Reading the interface between a nanobody and a PrtN family protein

The target is a pyocin activator PrtN family protein from Pseudomonadota, or possibly one domain of it. The site combines helices, a short stretch of strand and neighboring loops.

Target sequence: MSISLREAFLDAILDGTLGKGLLVTRQEVIALFPGFSENYKKVFLSNSEMSTATHSPTYKKFTQRVSDGIYRVHPQVLVERLSEREQQLAG

Starting nanobody (VHH) sequence: EVQLLESGGGEVQPGGSLRLSCAASGFTGFLLLMSWYRQAPGKQREWVSTITGGGILYYAESVKGRFTISRDNAKNTLYLQMSSLRAEDTAVYYCAAIEQTPIDSSGSYRLASLYWGQGTLVTVKP

Co-folded model of the target and the binder:
Amino acid sequence: MSISLREAFLDAILDGTLGKGLLVTRQEVIALFPGFSENYKKVFLSNSEMSTATHSPTYKKFTQRVSDGIYRVHPQVLVERLSEREQQLAG
Amino acid sequence: EVQLLESGGGEVQPGGSLRLSCAASGFTGFLLLMSWYRQAPGKQREWVSTITGGGILYYAESVKGRFTISRDNAKNTLYLQMSSLRAEDTAVYYCAAIEQTPIDSSGSYRLASLYWGQGTLVTVKP
Repeated sequence: MSISLREAFLDAILDGTLGKGLLVTRQEVIALFPGFSENYKKVFLSNSEMSTATHSPTYKKFTQRVSDGIYRVHPQVLVERLSEREQQLAG
Repeated sequence: EVQLLESGGGEVQPGGSLRLSCAASGFTGFLLLMSWYRQAPGKQREWVSTITGGGILYYAESVKGRFTISRDNAKNTLYLQMSSLRAEDTAVYYCAAIEQTPIDSSGSYRLASLYWGQGTLVTVKP
């Protein structure tokens, strides 16, 4: 079954294969997900960037830019993704 | 086995303060993050605050400026200092943690596990 780039990205962070803790780079996303288009991977982190006026993520907006090409993932979406994975395994 | 034990809940007047604690034990791996959540009667559990393993702090908009998350690494204890409490802060507060543990000898594969505490009740009187 196909998985979205968002799901694959979050799973890679949880599994320790992507990033350093919650810090991730654009180059890592481009390098690690060959099943997705290069244009989509290049803009994935920036298109998922939260407004500077908010502190809570949404489904689509859950990164914060630290510097050029470097983003921090909001921790809430990792908790939500693990909860989803546990529900899928249970049922 | 990881265990999370919350304490410090109680009754307070509006404008009051409380400090919640979450004692964590049984971790064998890396703590990616620890969080506070809360659940008011009849509502869904809502995210409150997170501290990452690297010490980066996050707050929900509704609590920013009033709540402070911190962690004592020597005691593996998470804290939530709550001030300027309001009636809408009344809820059971839960501690959560994500642990990453290696599942092979090379360390290339890790298991991420989510743990929850039992909760501690905070009541802000009307």

The target's helices present the nonpolar Leu14, Pro75, Leu78, Val79 and Leu82. Its strand contributes Arg72, and its loops include Gly16, Gly21, Leu22 and His74. Numbering runs sequentially along each chain and follows no antibody scheme.

All structures and binding outcomes here are computed, not measured. Each variant changes nanobody residues in the current lead, the best design so far, and is compared with it.

Problem 1. How does the starting design respond to Thr52 to Ala in CDR2 and Leu111 to Arg in CDR3?

Solution. The calculation favors this variant, which becomes the current lead. Ala52 rests against target Leu22 as threonine did, so that contact needs no hydroxyl. Position 111 has no stable partner before or after, and binder Leu33 loses target Leu78. These contacts do not explain the gain, and neither change can be credited alone.

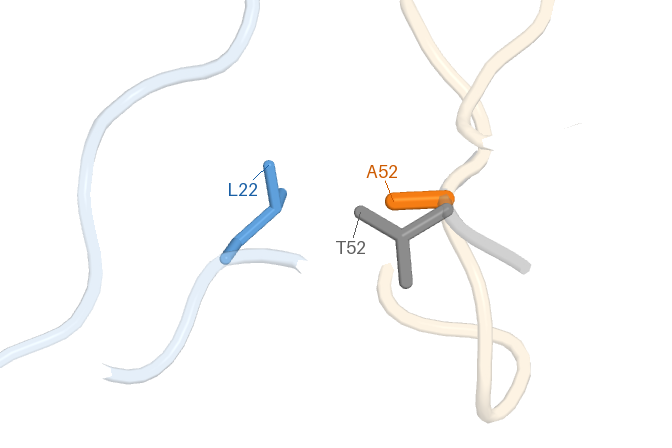
Thr52 to Ala beside target Leu22, with the old side chain gray, the new one orange and the target's residues blue. These views use one predicted model apiece and draw its polar contacts as dashes; the text follows the consensus of the predictions, so the two can differ.

Problem 2. What does Ile56 to Asp do in CDR2?

Solution. It is favored, and Asp56 joins the current lead. Isoleucine only grazes target Arg72, whereas aspartate forms a salt bridge with it, and binder Leu33 also gains target Val79. Pairing opposite charges is the likely benefit.

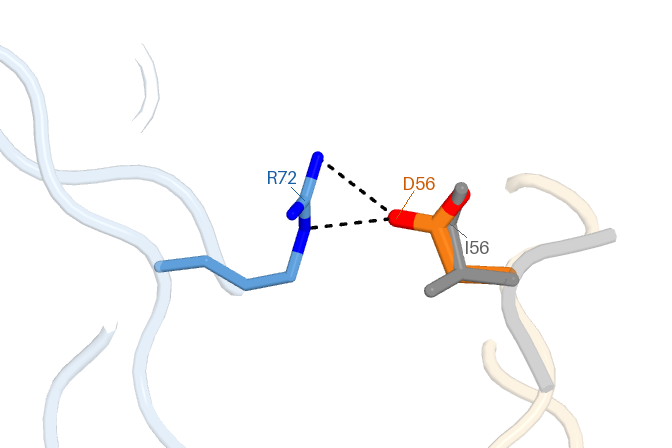
Ile56 to Asp beside target Arg72.

Problem 3. How does Ile98 to Phe, in CDR3, fare?

Solution. The calculation strongly disfavors it, so Ile98 stays. Isoleucine sits among target Leu14, Leu78, Val79 and Leu82, while the variant cannot be placed reliably on the target. Both side chains are hydrophobic, which suggests that the larger, rigid ring is a poor fit.

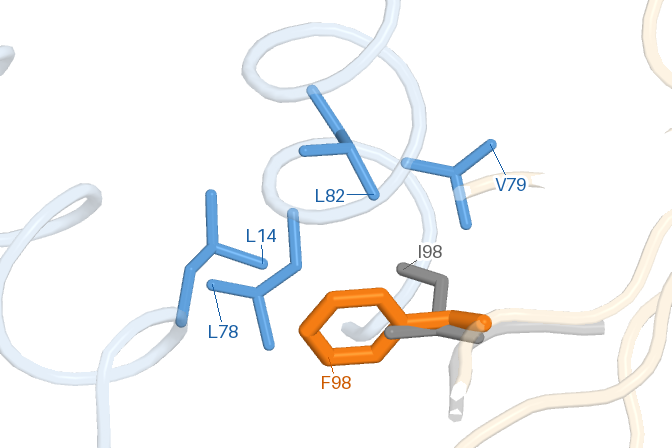
Ile98 to Phe with target Leu14, Leu78, Val79 and Leu82.

Problem 4. What follows from Leu33 to Ile in CDR1, together with Arg110 to Tyr, Ala112 to Trp and Leu114 to Tyr in CDR3?

Solution. This variant is strongly disfavored and set aside. In the current lead, Leu33 touches target Pro75 and Val79, Arg110 bonds to the backbone of target Asp15, and Ala112 and Leu114 both meet target Leu82. The variant has no dependable binding geometry. Two new aromatic rings may crowd the helices, though the four effects cannot be separated.

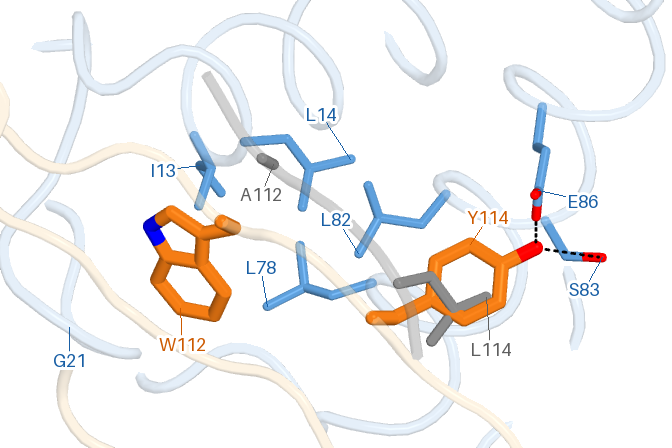
Leu114 to Tyr and Ala112 to Trp, with target residues including Leu14, Leu78, Leu82 and Ser83.

Problem 5. How does Leu32 to Tyr in CDR1 combine with Ala112 to Ile?

Solution. The pair is disfavored by a wide margin, and neither change is kept. Leu32 ordinarily lies against target Gly21 and Leu22, and Ala112 against target Leu14 and Leu82. With both enlarged, no convincing complex emerges, perhaps because one or both positions lack room.

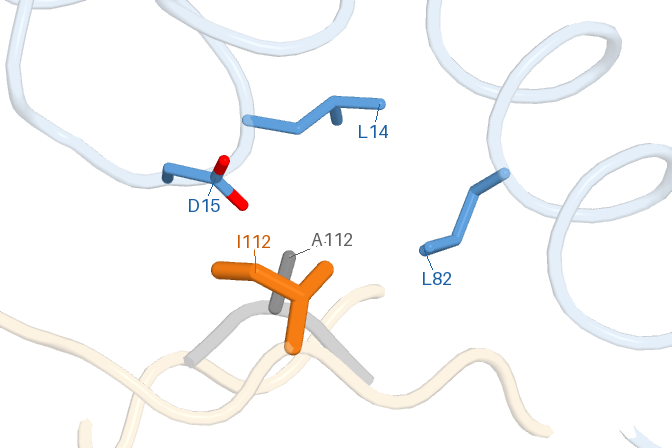
Ala112 to Ile with target Leu14, Asp15 and Leu82.

Problem 6. What is the effect of Leu114 to Val alone?

Solution. The calculation heavily disfavors it, and Leu114 remains. Leucine spans target Val79, Leu82 and Ser83, with a backbone hydrogen bond to target Glu86. Valine keeps only Leu82, and binder Leu32 also loses target Leu22. The shorter side chain apparently cannot cover this length of helix.

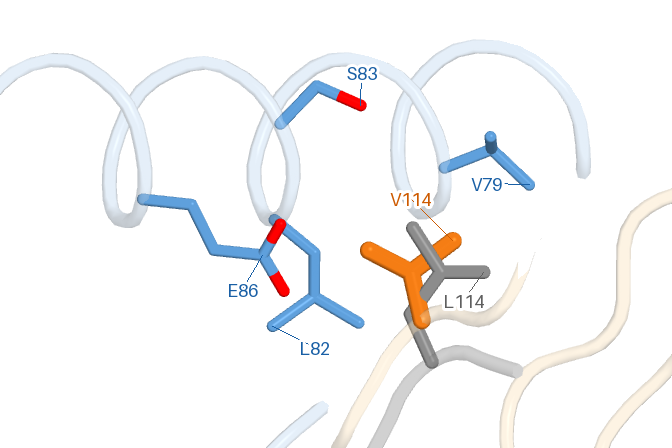
Leu114 to Val with target Val79, Leu82, Ser83 and Glu86.

Problem 7. A variant combines Leu32 to Met and Ala112 to Val with the CDR2 changes Thr50 to Ser and Tyr58 to Gly. How does it compare?

Solution. It is strongly disfavored, leaving the current lead in place. Tyr58 covers target Leu22, Arg72 and Pro75 and hydrogen bonds to Arg72, all of which glycine gives up. Met32 leaves target Gly21 and Leu22 and merely brushes other residues. Ser50 and Val112 keep their predecessors' partners, but binder Leu33, Lys64 and Gln100 each lose an interaction. The losses at 58 and 32 are plausible causes, though neither is isolated.

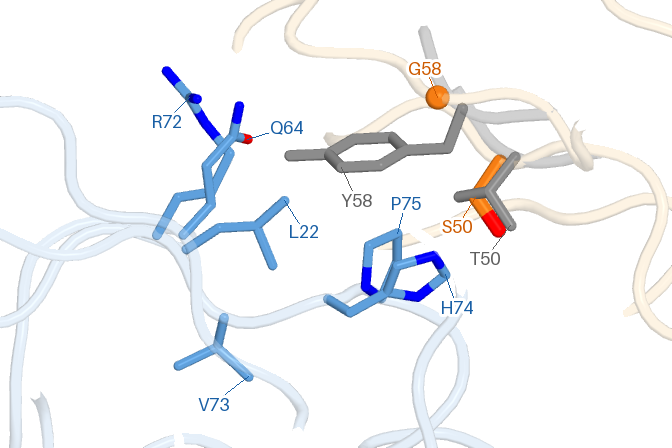
Tyr58 to Gly and Thr50 to Ser, with target residues including Leu22, Arg72, His74 and Pro75.

Problem 8. What happens with Leu31 to Val in CDR1 and Arg110 to Tyr?

Solution. The calculation shows no clear preference, so the current lead stands. Neither residue at 31 engages the target steadily. Tyr110, like arginine, touches target Gly16 and forms a backbone-to-backbone hydrogen bond with target Asp15, against which it also rests. That bond needs no particular side chain, which may explain the tolerance.

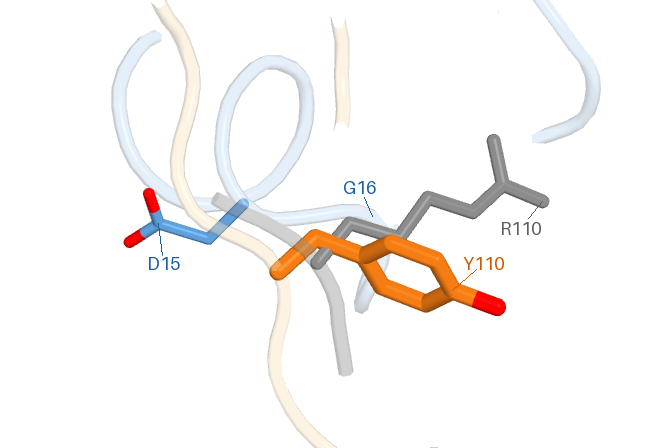
Arg110 to Tyr beside target Asp15 and Gly16.

Problem 9. What if Arg110 to Tyr comes with Gln100 to Leu, also in CDR3?

Solution. This pair is strongly disfavored and dropped. Gln100 hydrogen bonds to the backbone of target Ile13 and Leu14, while leucine, lacking the side-chain amide, only skims Leu14. Tyr110 keeps its backbone bond and is tolerated in the preceding variant, so losing glutamine is the probable cause.

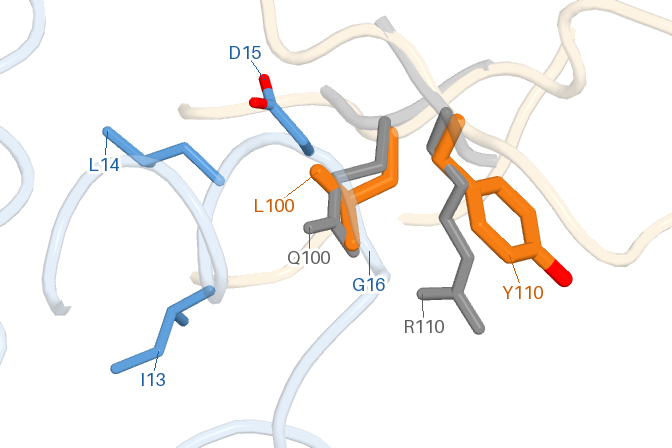
Arg110 to Tyr and Gln100 to Leu with target Ile13, Leu14, Asp15 and Gly16.

Problem 10. How does Ser35 to Thr, in CDR1, affect the design?

Solution. The result is essentially unchanged, and serine stays. Both residues make only glancing contact with target Val79, so the extra methyl group seems to add little.

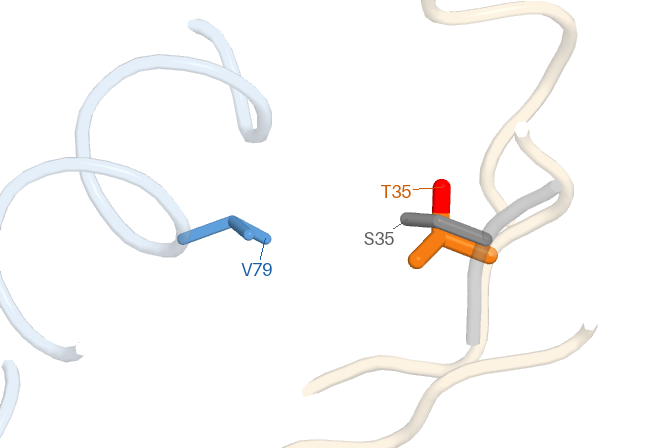
Ser35 to Thr beside target Val79.

Problem 11. What comes of Asp56 to Leu with Gln100 to Leu?

Solution. The calculation sharply disfavors the variant, which is not kept. Leu56 touches target Arg72 but cannot form the salt bridge, and Leu100 again forfeits the bonds to the target backbone. Binder Leu32 and Ala52 lose target Leu22, and binder Tyr58 loses its hydrogen bond to Arg72. New contacts from framework Trp47 and Glu61 to target Ser56 evidently do not compensate.

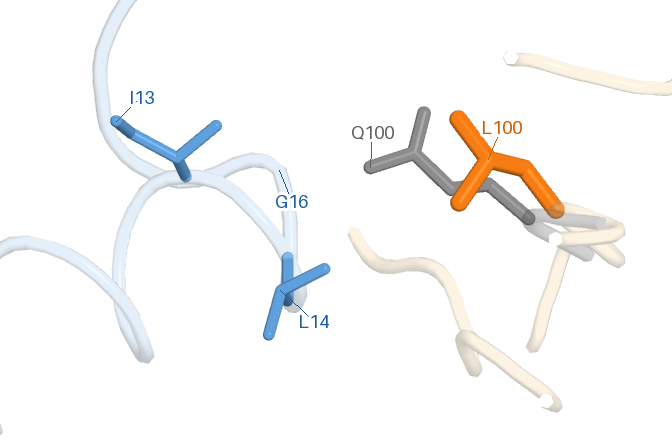
Gln100 to Leu with target Ile13, Leu14 and Gly16.

Problem 12. How does Asp56 to Ile fare alongside the CDR3 changes Thr101 to Val, Ser105 to Pro and Arg110 to Leu?

Solution. The combination is favored by the calculation, and all four changes enter the current lead. Leu110 preserves the backbone bond to target Asp15 and lies against both Asp15 and Gly16. Positions 101 and 105 have no lasting target contact in either form. Ile56 trades the salt bridge for simple contact with target Arg72, binder Tyr58 loses its hydrogen bond there, and binder Leu33 loses target Val79.

The contacts do not readily explain the gain. Since aspartate is preferred when 56 changes alone, the CDR3 changes may outweigh a cost there, possibly by shaping the loop.

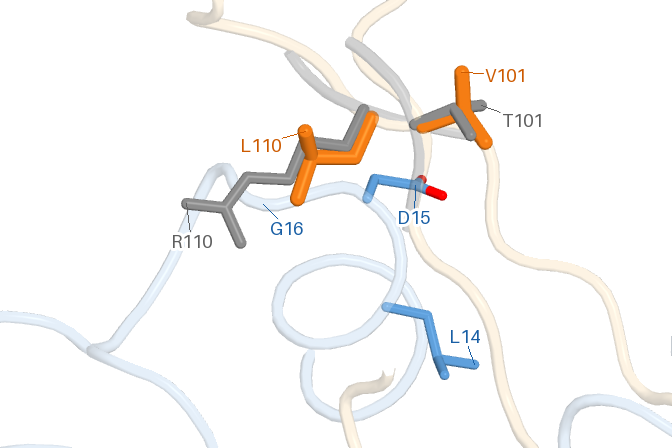
Arg110 to Leu and Thr101 to Val with target Leu14, Asp15 and Gly16.

Problem 13. What results from Ala52 to Ile and Ala112 to Asp?

Solution. They are strongly disfavored, so both alanines remain. Ala52 meets target Leu22 and Ala112 meets target Leu14 and Leu82, but the variant's placement is uncertain. Burying a charge between leucines is probably costly, and bulk at 52 may contribute.

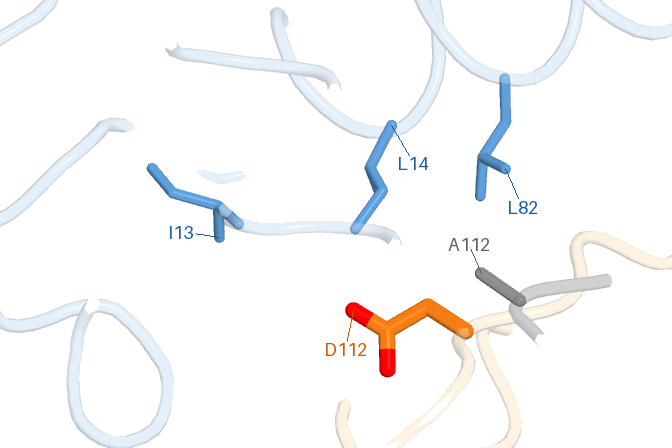
Ala112 to Asp with target Ile13, Leu14 and Leu82.

Problem 14. How do Tyr58 to Arg and Leu114 to Tyr perform together?

Solution. The calculation disfavors them heavily, and the current lead holds. Tyr58 lies across target Leu22, Arg72, His74 and Pro75, and Leu114 along target Val79, Leu82 and Ser83. The variant yields no trustworthy arrangement. Charge repulsion from target Arg72, crowding at 114, or both could be responsible.

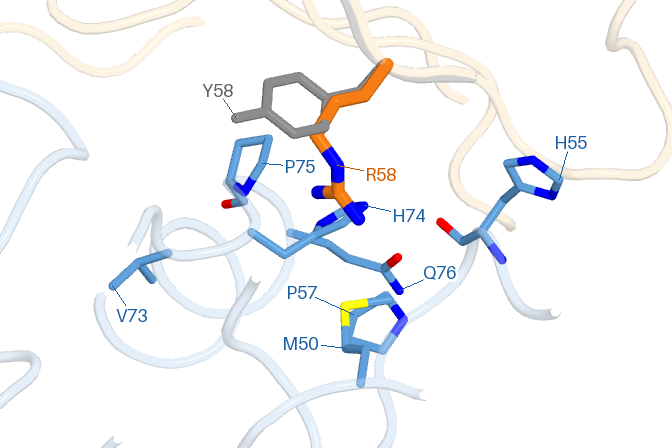
Tyr58 to Arg, overlaid on the earlier design's pose, with target residues including His74, Pro75 and Gln76.

Problem 15. What about Tyr58 to Asp with Tyr109 to Glu in CDR3?

Solution. This variant is disfavored, though less severely, and is not adopted. Asp58 replaces the ring's broad contact with a hydrogen bond to target His74. Tyr109 rests on target Thr17, whereas Glu109 scarcely reaches target Asp15. Binder Ile56 gains target Leu22, but the lost aromatic contacts probably matter more.

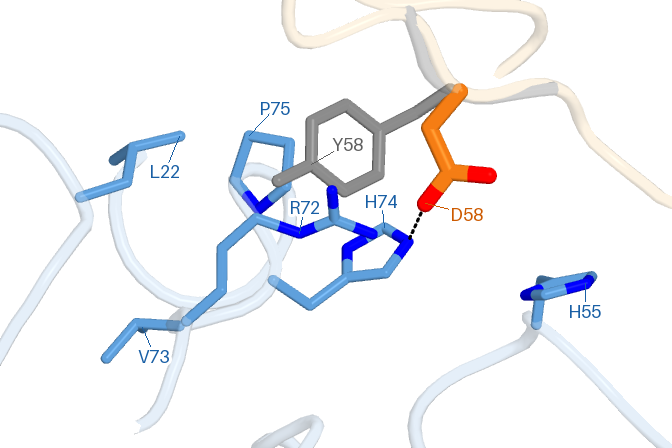
Tyr58 to Asp with target residues including Leu22, Arg72, His74 and Pro75.

Problem 16. What is the outcome of Leu32 to Val with Ser108 to Glu in CDR3?

Solution. The pair is strongly disfavored and discarded. Val32 loses leucine's hold on target Gly21 and Leu22, and binder Ile56 loses target Arg72. Position 108 only brushes the target in either form, so shortening 32 is the likelier cause, although a new negative charge near target Asp15 could also hurt.

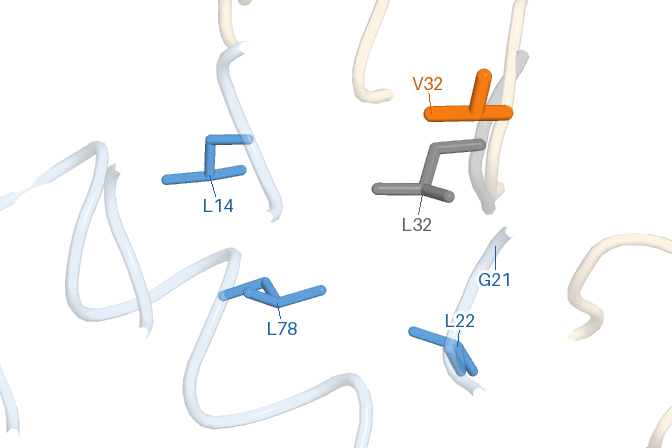
Leu32 to Val with target Leu14, Gly21, Leu22 and Leu78.

The best design overall is the variant from Problem 12. The calculation strongly favors it over the start, and its interface is predicted with confidence. It carries Thr52 to Ala, Thr101 to Val, Ser105 to Pro, Arg110 to Leu and Leu111 to Arg, with position 56 back at isoleucine.

Final sequence: EVQLLESGGGEVQPGGSLRLSCAASGFTGFLLLMSWYRQAPGKQREWVSTIAGGGILYYAESVKGRFTISRDNAKNTLYLQMSSLRAEDTAVYYCAAIEQVPIDPSGSYLRASLYWGQGTLVTVKP

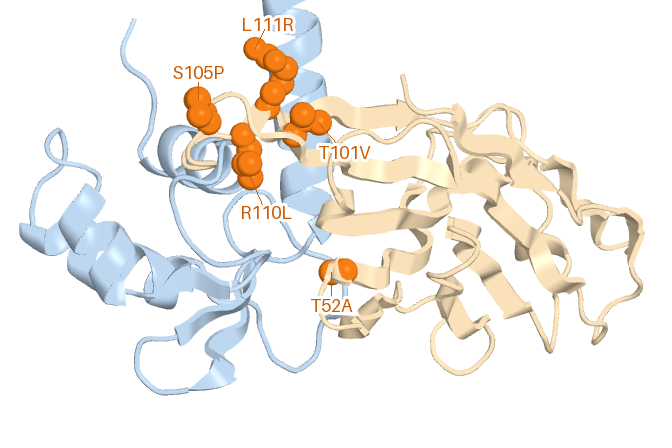
The whole final complex, with the target pale blue, the binder pale orange and side chains that differ from the start as orange spheres.

The predictions favor a binder that covers the target's hydrophobic helices with closely sized aliphatic side chains: Ile98, Leu114 and a small Ala112. Around these, they favor Leu32 reaching target Gly21 and Leu22, an aromatic Tyr58 over target Arg72 and Pro75, and a polar Gln100 bonding to the target backbone. Binder position 110 keeps its backbone bond with arginine, tyrosine or leucine. At 56, aspartate is favored in isolation, but the best design does without its salt bridge.

The clearest things to avoid, by these predictions, are phenylalanine at 98, valine at 114 and leucine at 100. Combined changes also argue, less directly, against bulk or charge at 112, tyrosine at 114, and replacing Leu32 or Tyr58.